Designing a minibinder against a PPOX class probable F420-dependent enzyme

The target is a PPOX class probable F420-dependent enzyme from Actinopolymorpha.

Target sequence: MSTVDLSTEFGAHVEKRLETDTLIWLTTVGSTGTPYPTLVWFLWTNSELLIFSQPDKPKLRHLARNQQVALNFQSNPHGGDVVVMHGVARAPAELPSEEERRIYAQKYTEGIKGLGMTYEQLAAEYSVPIRIRLEKLRGWA

Starting binder sequence: MDEDADRFSLDELLDRIERLGREQGEDEPVRRIVRVVRERRARGVDVEKLRIIMAAFYRGLRRGDHEQARLAFAASIAEL

Co-folded model of the target and the binder:
Amino acid sequence: MSTVDLSTEFGAHVEKRLETDTLIWLTTVGSTGTPYPTLVWFLWTNSELLIFSQPDKPKLRHLARNQQVALNFQSNPHGGDVVVMHGVARAPAELPSEEERRIYAQKYTEGIKGLGMTYEQLAAEYSVPIRIRLEKLRGWA
Amino acid sequence: MDEDADRFSLDELLDRIERLGREQGEDEPVRRIVRVVRERRARGVDVEKLRIIMAAFYRGLRRGDHEQARLAFAASIAEL
Repeated sequence: MSTVDLSTEFGAHVEKRLETDTLIWLTTVGSTGTPYPTLVWFLWTNSELLIFSQPDKPKLRHLARNQQVALNFQSNPHGGDVVVMHGVARAPAELPSEEERRIYAQKYTEGIKGLGMTYEQLAAEYSVPIRIRLEKLRGWA
Repeated sequence: MDEDADRFSLDELLDRIERLGREQGEDEPVRRIVRVVRERRARGVDVEKLRIIMAAFYRGLRRGDHEQARLAFAASIAEL
């Protein structure tokens, strides 16, 4: 059950960006409270963000201690289209379903080709699933 | 303090990127990317568009996580 309302005008805008954007900033919190933003790929699926990380990355160690995250999309250069989200992450999370794998591979077909990889090679390298349930939306279109 | 990557040619960027990949222990993933870019150039993709993307990738490799740099690169090249 989602805790955010995507039926509002702003919520619908946020959901459109969740469906179409290919990059998002994920901020995790280090052991000293330091915010650690990283740029990641993601899939919006079953009312969660699904992100894959390489093993042994700082974000995974941060999430083991503190599951609170922030997420934001790039705004436009004039201070519009500001989308910030807060959520709770699980990592390692449940492996992707066959359908989730298919949709993710389709979403990133050209990106994976640009890396010179197959989906199977990418999935073997970015093997650690992170799933994030959204709890709060902030911003304006 | 940043190298002025914007003034390098595409060939200069590719050479520097390959060298940096070897130095950072990321030789194979970086060589795959360089191969893709060379293939795109050979197929007639605009050299200046490729140069701009590779300058950003080079800056990302020098300053950031290889994981992030590769994912950002892939999103950019997918638009071509």

All structures and effects on binding described here are computed predictions, not laboratory measurements.

What does R32K, in helix 2 of the binder, do in the opening round? It improves predicted binding, and the variant becomes the template, the best design so far and the basis for further substitutions. Arg32 lies against the target's Gly116 and Met117 and forms a salt bridge with its Glu125, whereas Lys32 keeps only the Gly116 contact. Elsewhere, binder Glu67 gains hydrogen bonds to target Ser53 and Tyr126, and binder Phe73 settles against target Leu115. The benefit may therefore come from a better seating of helix 4, which carries both binder residues.

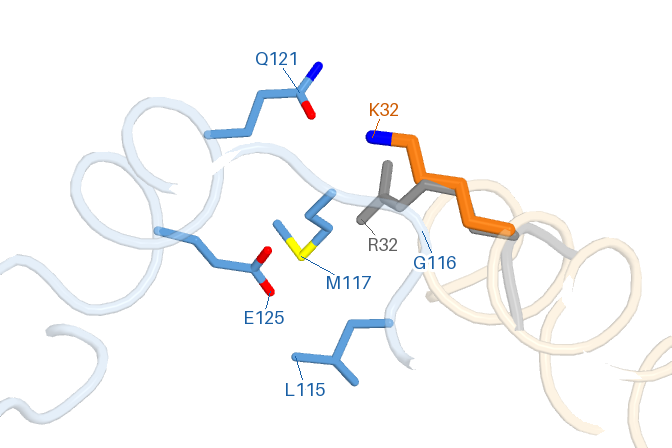
R32K, with the old side chain in gray, the new one in orange, and target residues including Gly116, Met117 and Glu125 in blue. Dashes in these pictures mark polar contacts in a single prediction; the text counts only contacts that most of the models share.

How does R70S, in helix 4, fare? The calculation disfavors it. Binder Arg70 forms a salt bridge with target Glu125, while the short, neutral serine only grazes target Leu115 and Tyr126. The contacts just gained by binder Glu67 and Phe73 also disappear, suggesting that the charge pair helps position the helix.

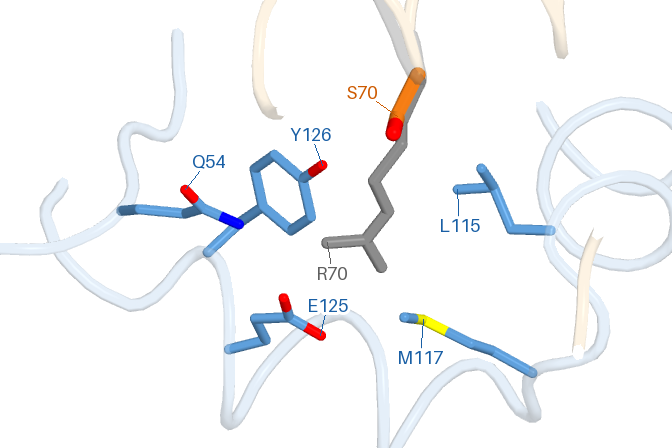
R70S beside target Leu115, Glu125 and Tyr126.

What comes of V36R in helix 2? Predicted binding is reduced. Binder Val36 rests on target Gly114. Arginine keeps that contact, reaches target Gly116 and hydrogen-bonds to the backbone of target Lys113. These added contacts do not explain the decline, though placing a flexible, positive side chain near a lysine may carry a cost.

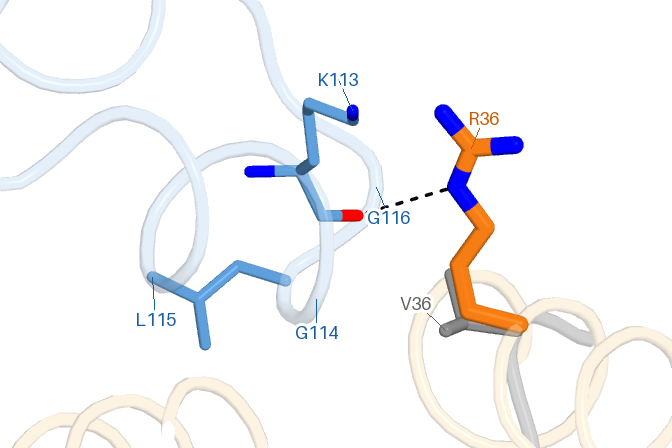
V36R with target Lys113, Gly114 and Gly116.

And A75L, in helix 4? It is strongly disfavored by the calculation. The methyl group of binder Ala75 sits against target Leu23, and with leucine there the binder cannot be placed reliably. The site probably lacks room for a large, branched side chain.

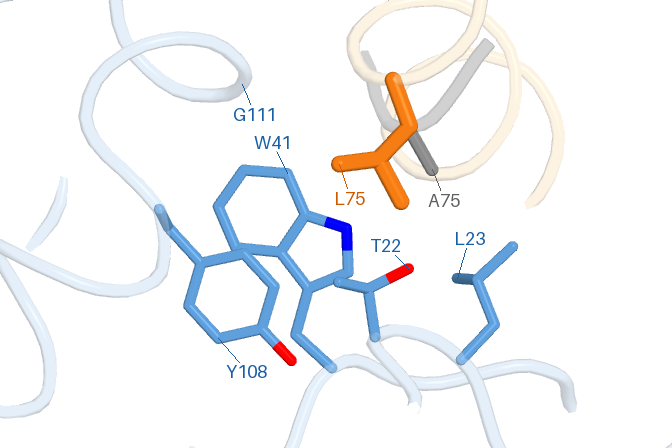
A75L near target Thr22, Leu23 and Trp41.

What if Q68N shortens a helix 4 side chain by one carbon? Predicted binding falls. Binder Gln68 touches target Thr38 and hydrogen-bonds to the backbone of target Leu39. Asparagine offers the same amide but hardly reaches either, so length seems to matter. The neighboring binder Glu67 also loses its hold on target Ser53 and Gln54.

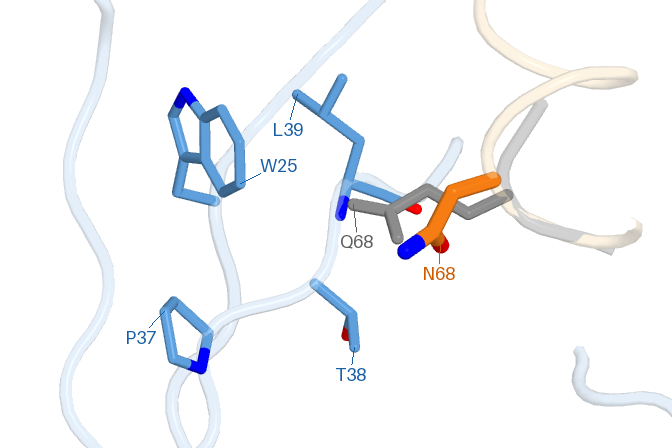
Q68N alongside target Thr38 and Leu39.

How does the calculation treat E67W in helix 4? It disfavors the substitution heavily. Binder Glu67 forms a salt bridge with target Lys59, hydrogen-bonds to the target's Ser53, Tyr126 and Gln54 backbone, and nestles against its Gln54, Lys57 and Tyr126. Tryptophan yields no dependable arrangement of the complex, plausibly because a bulky, neutral ring cannot replace a carboxylate in this polar, positive site.

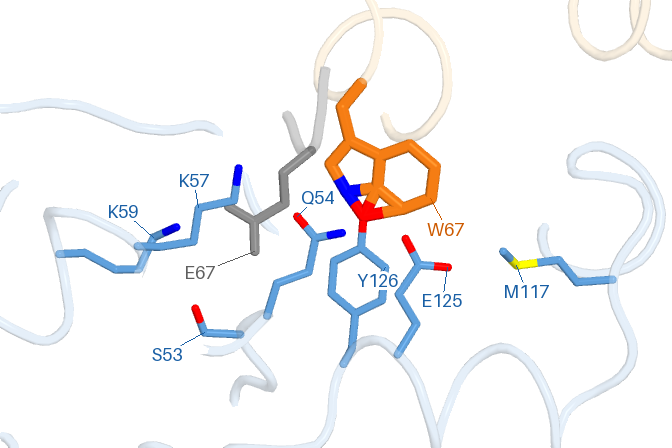
E67W among target Ser53, Gln54, Lys57, Lys59 and Tyr126.

What about reversing that charge with E67R? Predicted binding is greatly reduced. The binder gives up its salt bridge to target Lys59, and its placement becomes uncertain. Repulsion from the target's Lys57 and Lys59 is a likely contributor.

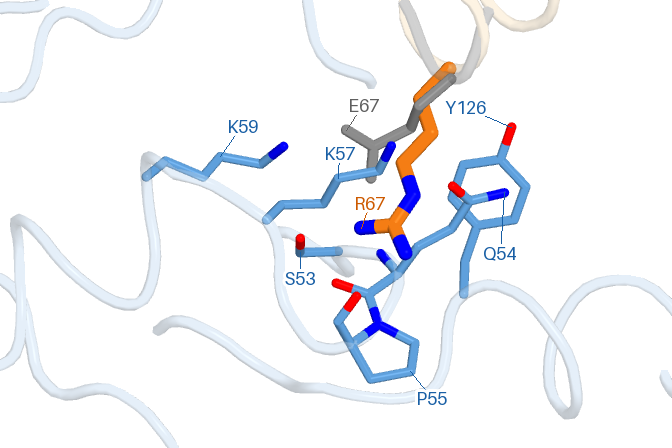
E67R overlaid on the template's pose, with target Ser53, Lys57 and Lys59.

Where does R70N leave the design? Far below the template in predicted binding. Asparagine contacts target Leu115 in place of the salt bridge to target Glu125. Binder Phe73 loses that same leucine, and the backbone hydrogen bond between binder Glu67 and target Tyr126 goes too. A neutral amide apparently cannot stand in for arginine's charge and reach.

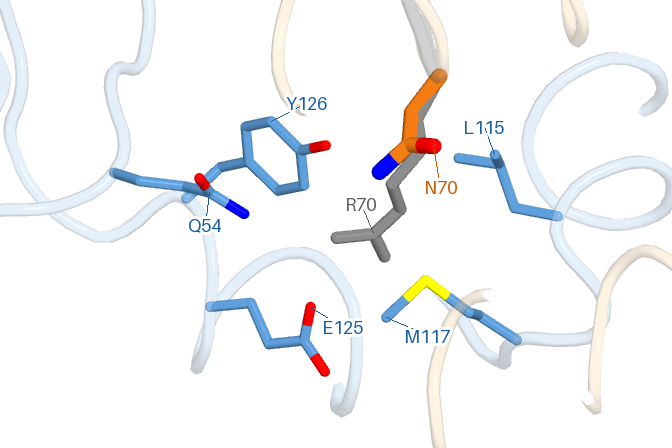
R70N with target Leu115, Glu125 and Tyr126.

What happens when V36E puts an acid in helix 2? The calculation strongly disfavors it. Where binder Val36 meets target Gly114 in the template, the variant has no trustworthy pose to inspect. Since both charges lose to valine, a compact, nonpolar group probably suits this stretch of target backbone better.

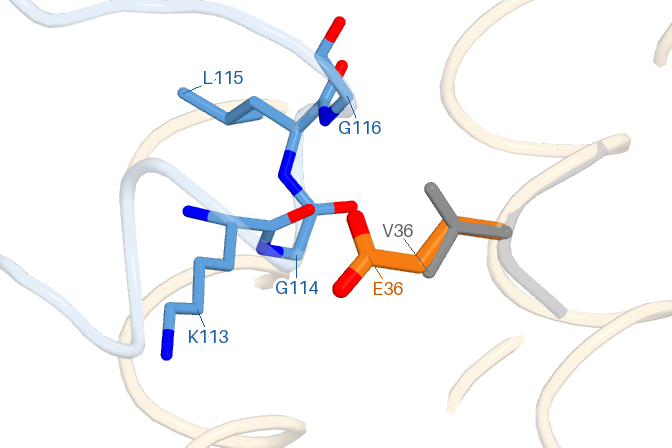
V36E superimposed on the template's pose, near target Lys113 and Gly114.

How does the hydrophobic substitution R70L compare? Predicted binding drops sharply. The new leucine leans on target Leu115, but the bridge to target Glu125 is gone, as are the hydrogen bonds from binder Glu67 to target Ser53 and Tyr126. Nonpolar contact seems a poor exchange for the charge pair.

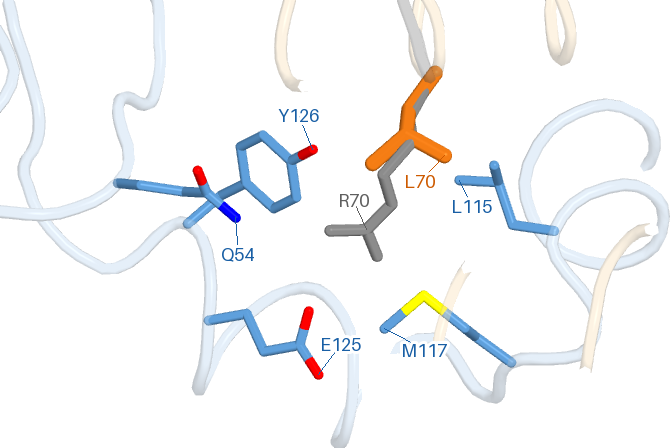
R70L next to target Leu115, Glu125 and Tyr126.

What follows from A74G, which removes a methyl group from helix 4? Predicted binding is improved, and Gly74 joins Lys32 in the template. Binder Ala74 presses against target Trp41, Gly111 and Leu115, while glycine only brushes them. The contacts alone do not account for the gain. Glycine usually destabilizes a helix, but here it may relieve crowding.

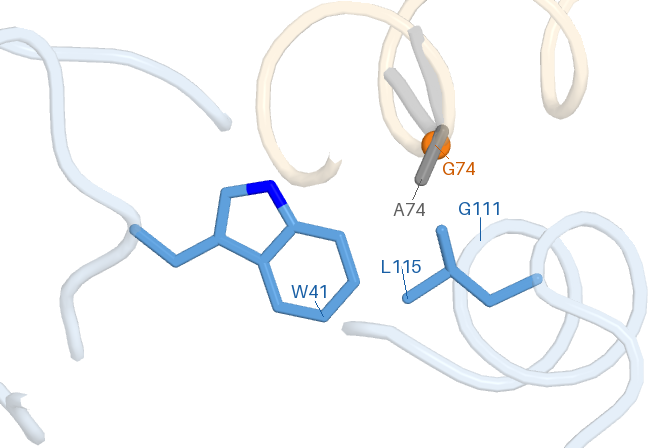
A74G facing target Trp41, Gly111 and Leu115.

How does A75L behave with glycine now next door? It is again strongly disfavored. The template's contact between binder Ala75 and target Leu23 gives way to a complex with no reliable geometry. Trimming the neighbor does not appear to make room for leucine.

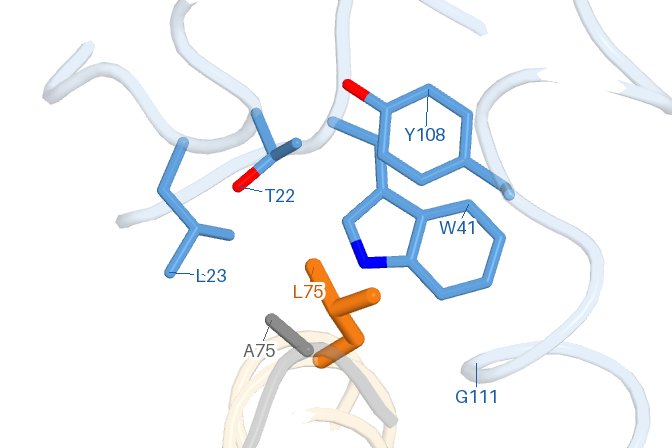
A75L in the Gly74 template, with target Thr22, Leu23 and Trp41.

What is the effect of R35L in helix 2? Predicted binding is essentially unchanged, and the template keeps arginine. Binder Arg35 only skims target Gly116, and leucine makes no lasting contact with the target, as might be expected at the edge of an interface.

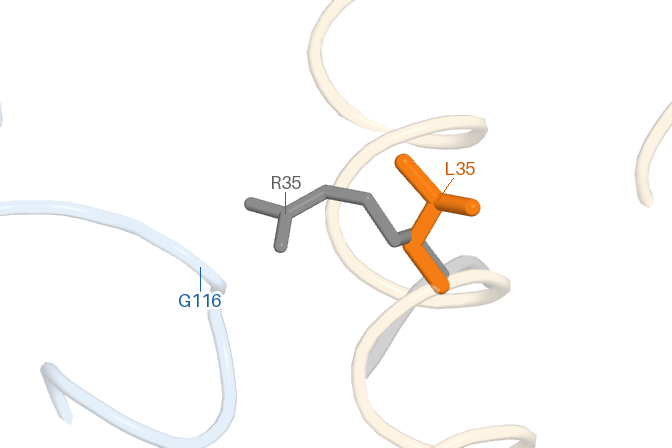
R35L near target Gly116.

What does an aromatic ring do in R70Y? It reduces predicted binding by a wide margin. Tyrosine makes only glancing contact with target Leu115 and Tyr126 and cannot form the salt bridge to target Glu125. Binder Glu67 also loses its hydrogen bond to target Ser53. Size alone does not seem to be what arginine supplies.

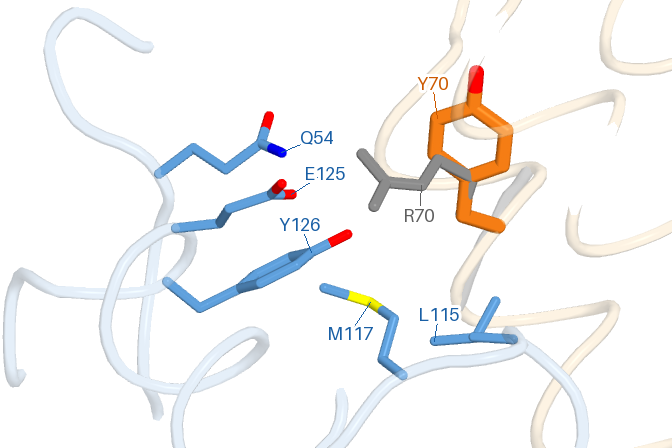
R70Y beside target Leu115, Glu125 and Tyr126.

And R70H at the same position? This round is heavily disfavored by the calculation, and no convincing pose emerges. Histidine is shorter than arginine and mostly uncharged at neutral pH, so it is probably a poor partner for target Glu125.

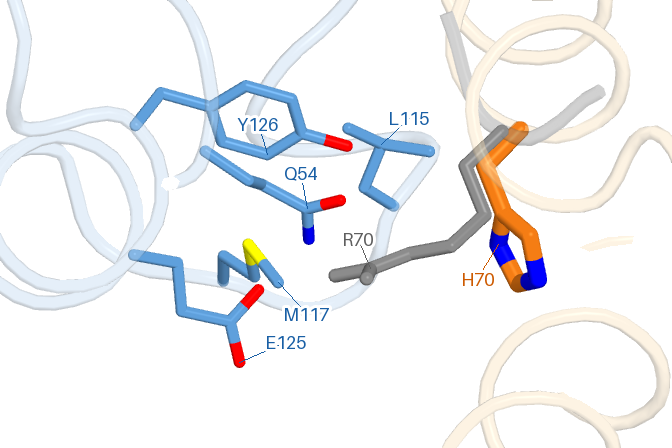
R70H with target Leu115, Glu125 and Tyr126.

How does A78I, near the end of helix 4, turn out? Predicted binding is much reduced. Binder Ala78 lies against target Glu110, and isoleucine leaves the binder's position unresolved. Its branched side chain may be too bulky where binder and target helices meet.

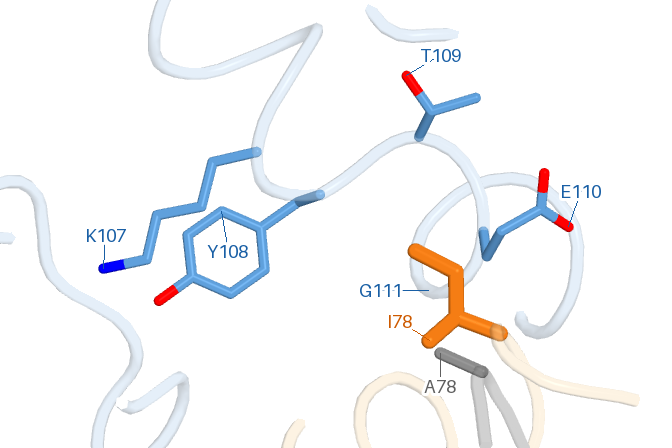
A78I laid onto the template's pose, with target Lys107, Glu110 and Gly111.

What if G74L places a large side chain at the binder's glycine? The calculation strongly disfavors it. Gly74 lightly touches target Trp41, Gly111 and Leu115, while the leucine variant finds no assured fit. Glycine ahead of alanine, with leucine far behind glycine, suggests very little space here.

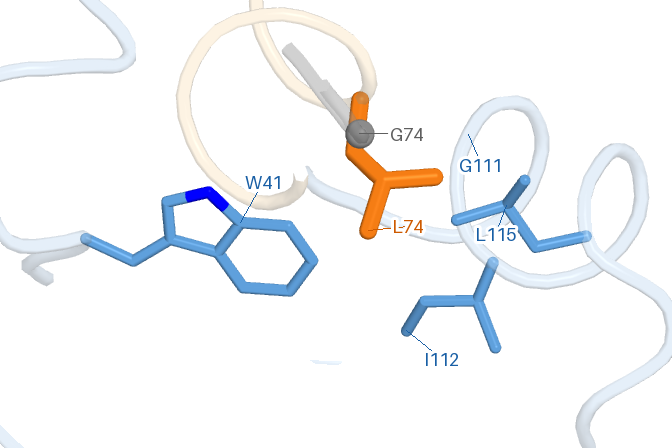
G74L among target Trp41, Gly111, Ile112 and Leu115.

How does E67R fare in the template carrying Gly74? Predicted binding again falls steeply. Glutamate's salt bridge to target Lys59 and hydrogen bonds to target Ser53 and Gln54 are given up, and the complex cannot be modelled with confidence. The apparent preference for an acid holds in both backgrounds.

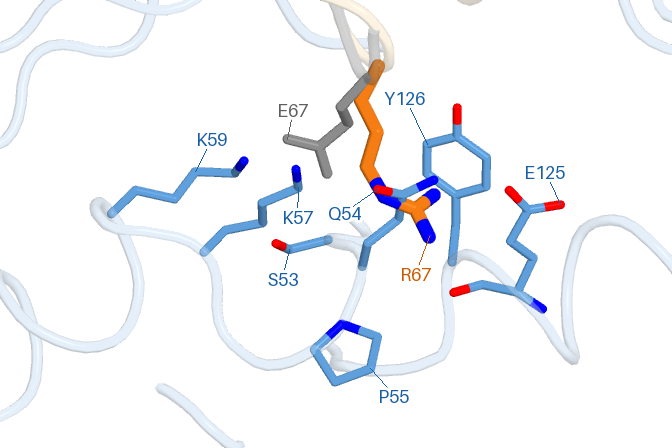
E67R overlaid on the Gly74 template's pose, with target Ser53, Gln54 and Lys59.

What does adding a hydroxyl through A75S do? It is favored by the calculation and enters the template. Binder Ser75 retains alanine's contact with target Leu23 and adds hydrogen bonds to target Thr22 and Trp41. Serine seems small enough to fit where leucine does not, while satisfying nearby polar groups.

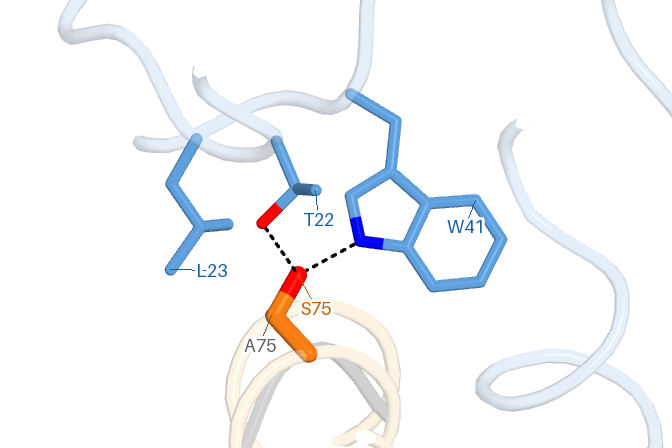
A75S with target Thr22, Leu23 and Trp41.

Which design comes out best overall? The one carrying R32K, A74G and A75S. Its predicted binding is greatly improved over the start, and its interface is modelled with confidence.

Final binder sequence: MDEDADRFSLDELLDRIERLGREQGEDEPVRKIVRVVRERRARGVDVEKLRIIMAAFYRGLRRGDHEQARLAFGSSIAEL

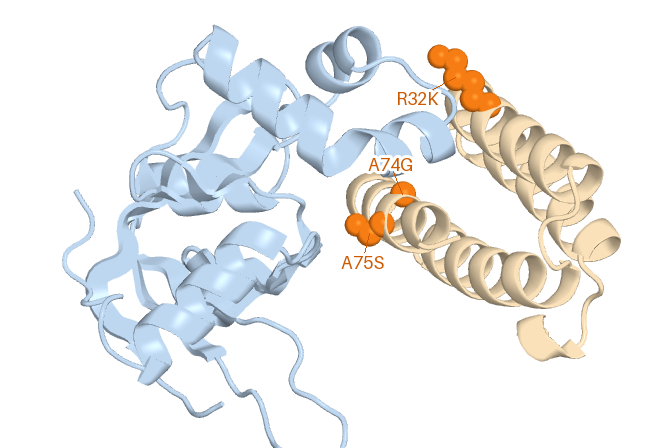
The whole final complex, with the target in pale blue, the binder in pale orange, and the substitutions R32K, A74G and A75S as orange spheres.

What does this target want from a binder? The predictions favor an interface carried mainly by helix 4, with binder Glu67 paired to target Lys59 and binder Arg70 to target Glu125. Every replacement tried at either position is disfavored. They also prefer glutamine to asparagine at binder position 68, probably for its reach to the backbone of target Leu39. Binder Leu71 lies against target Val40, Trp41 and Tyr126, and binder Ile33, Phe73 and Ile77 cover target Gly114 and Leu115, though these nonpolar binder positions are never varied.

Toward the end of helix 4, the predictions favor small residues: glycine at 74, a hydrogen-bonding serine at 75 and alanine at 78. In helix 2, they prefer lysine to arginine at 32 and valine to either charge at 36, while position 35 appears to matter little. They argue against breaking the helix 4 salt bridges, shortening Gln68, charging position 36, or adding bulky hydrophobic side chains at 74, 75 or 78.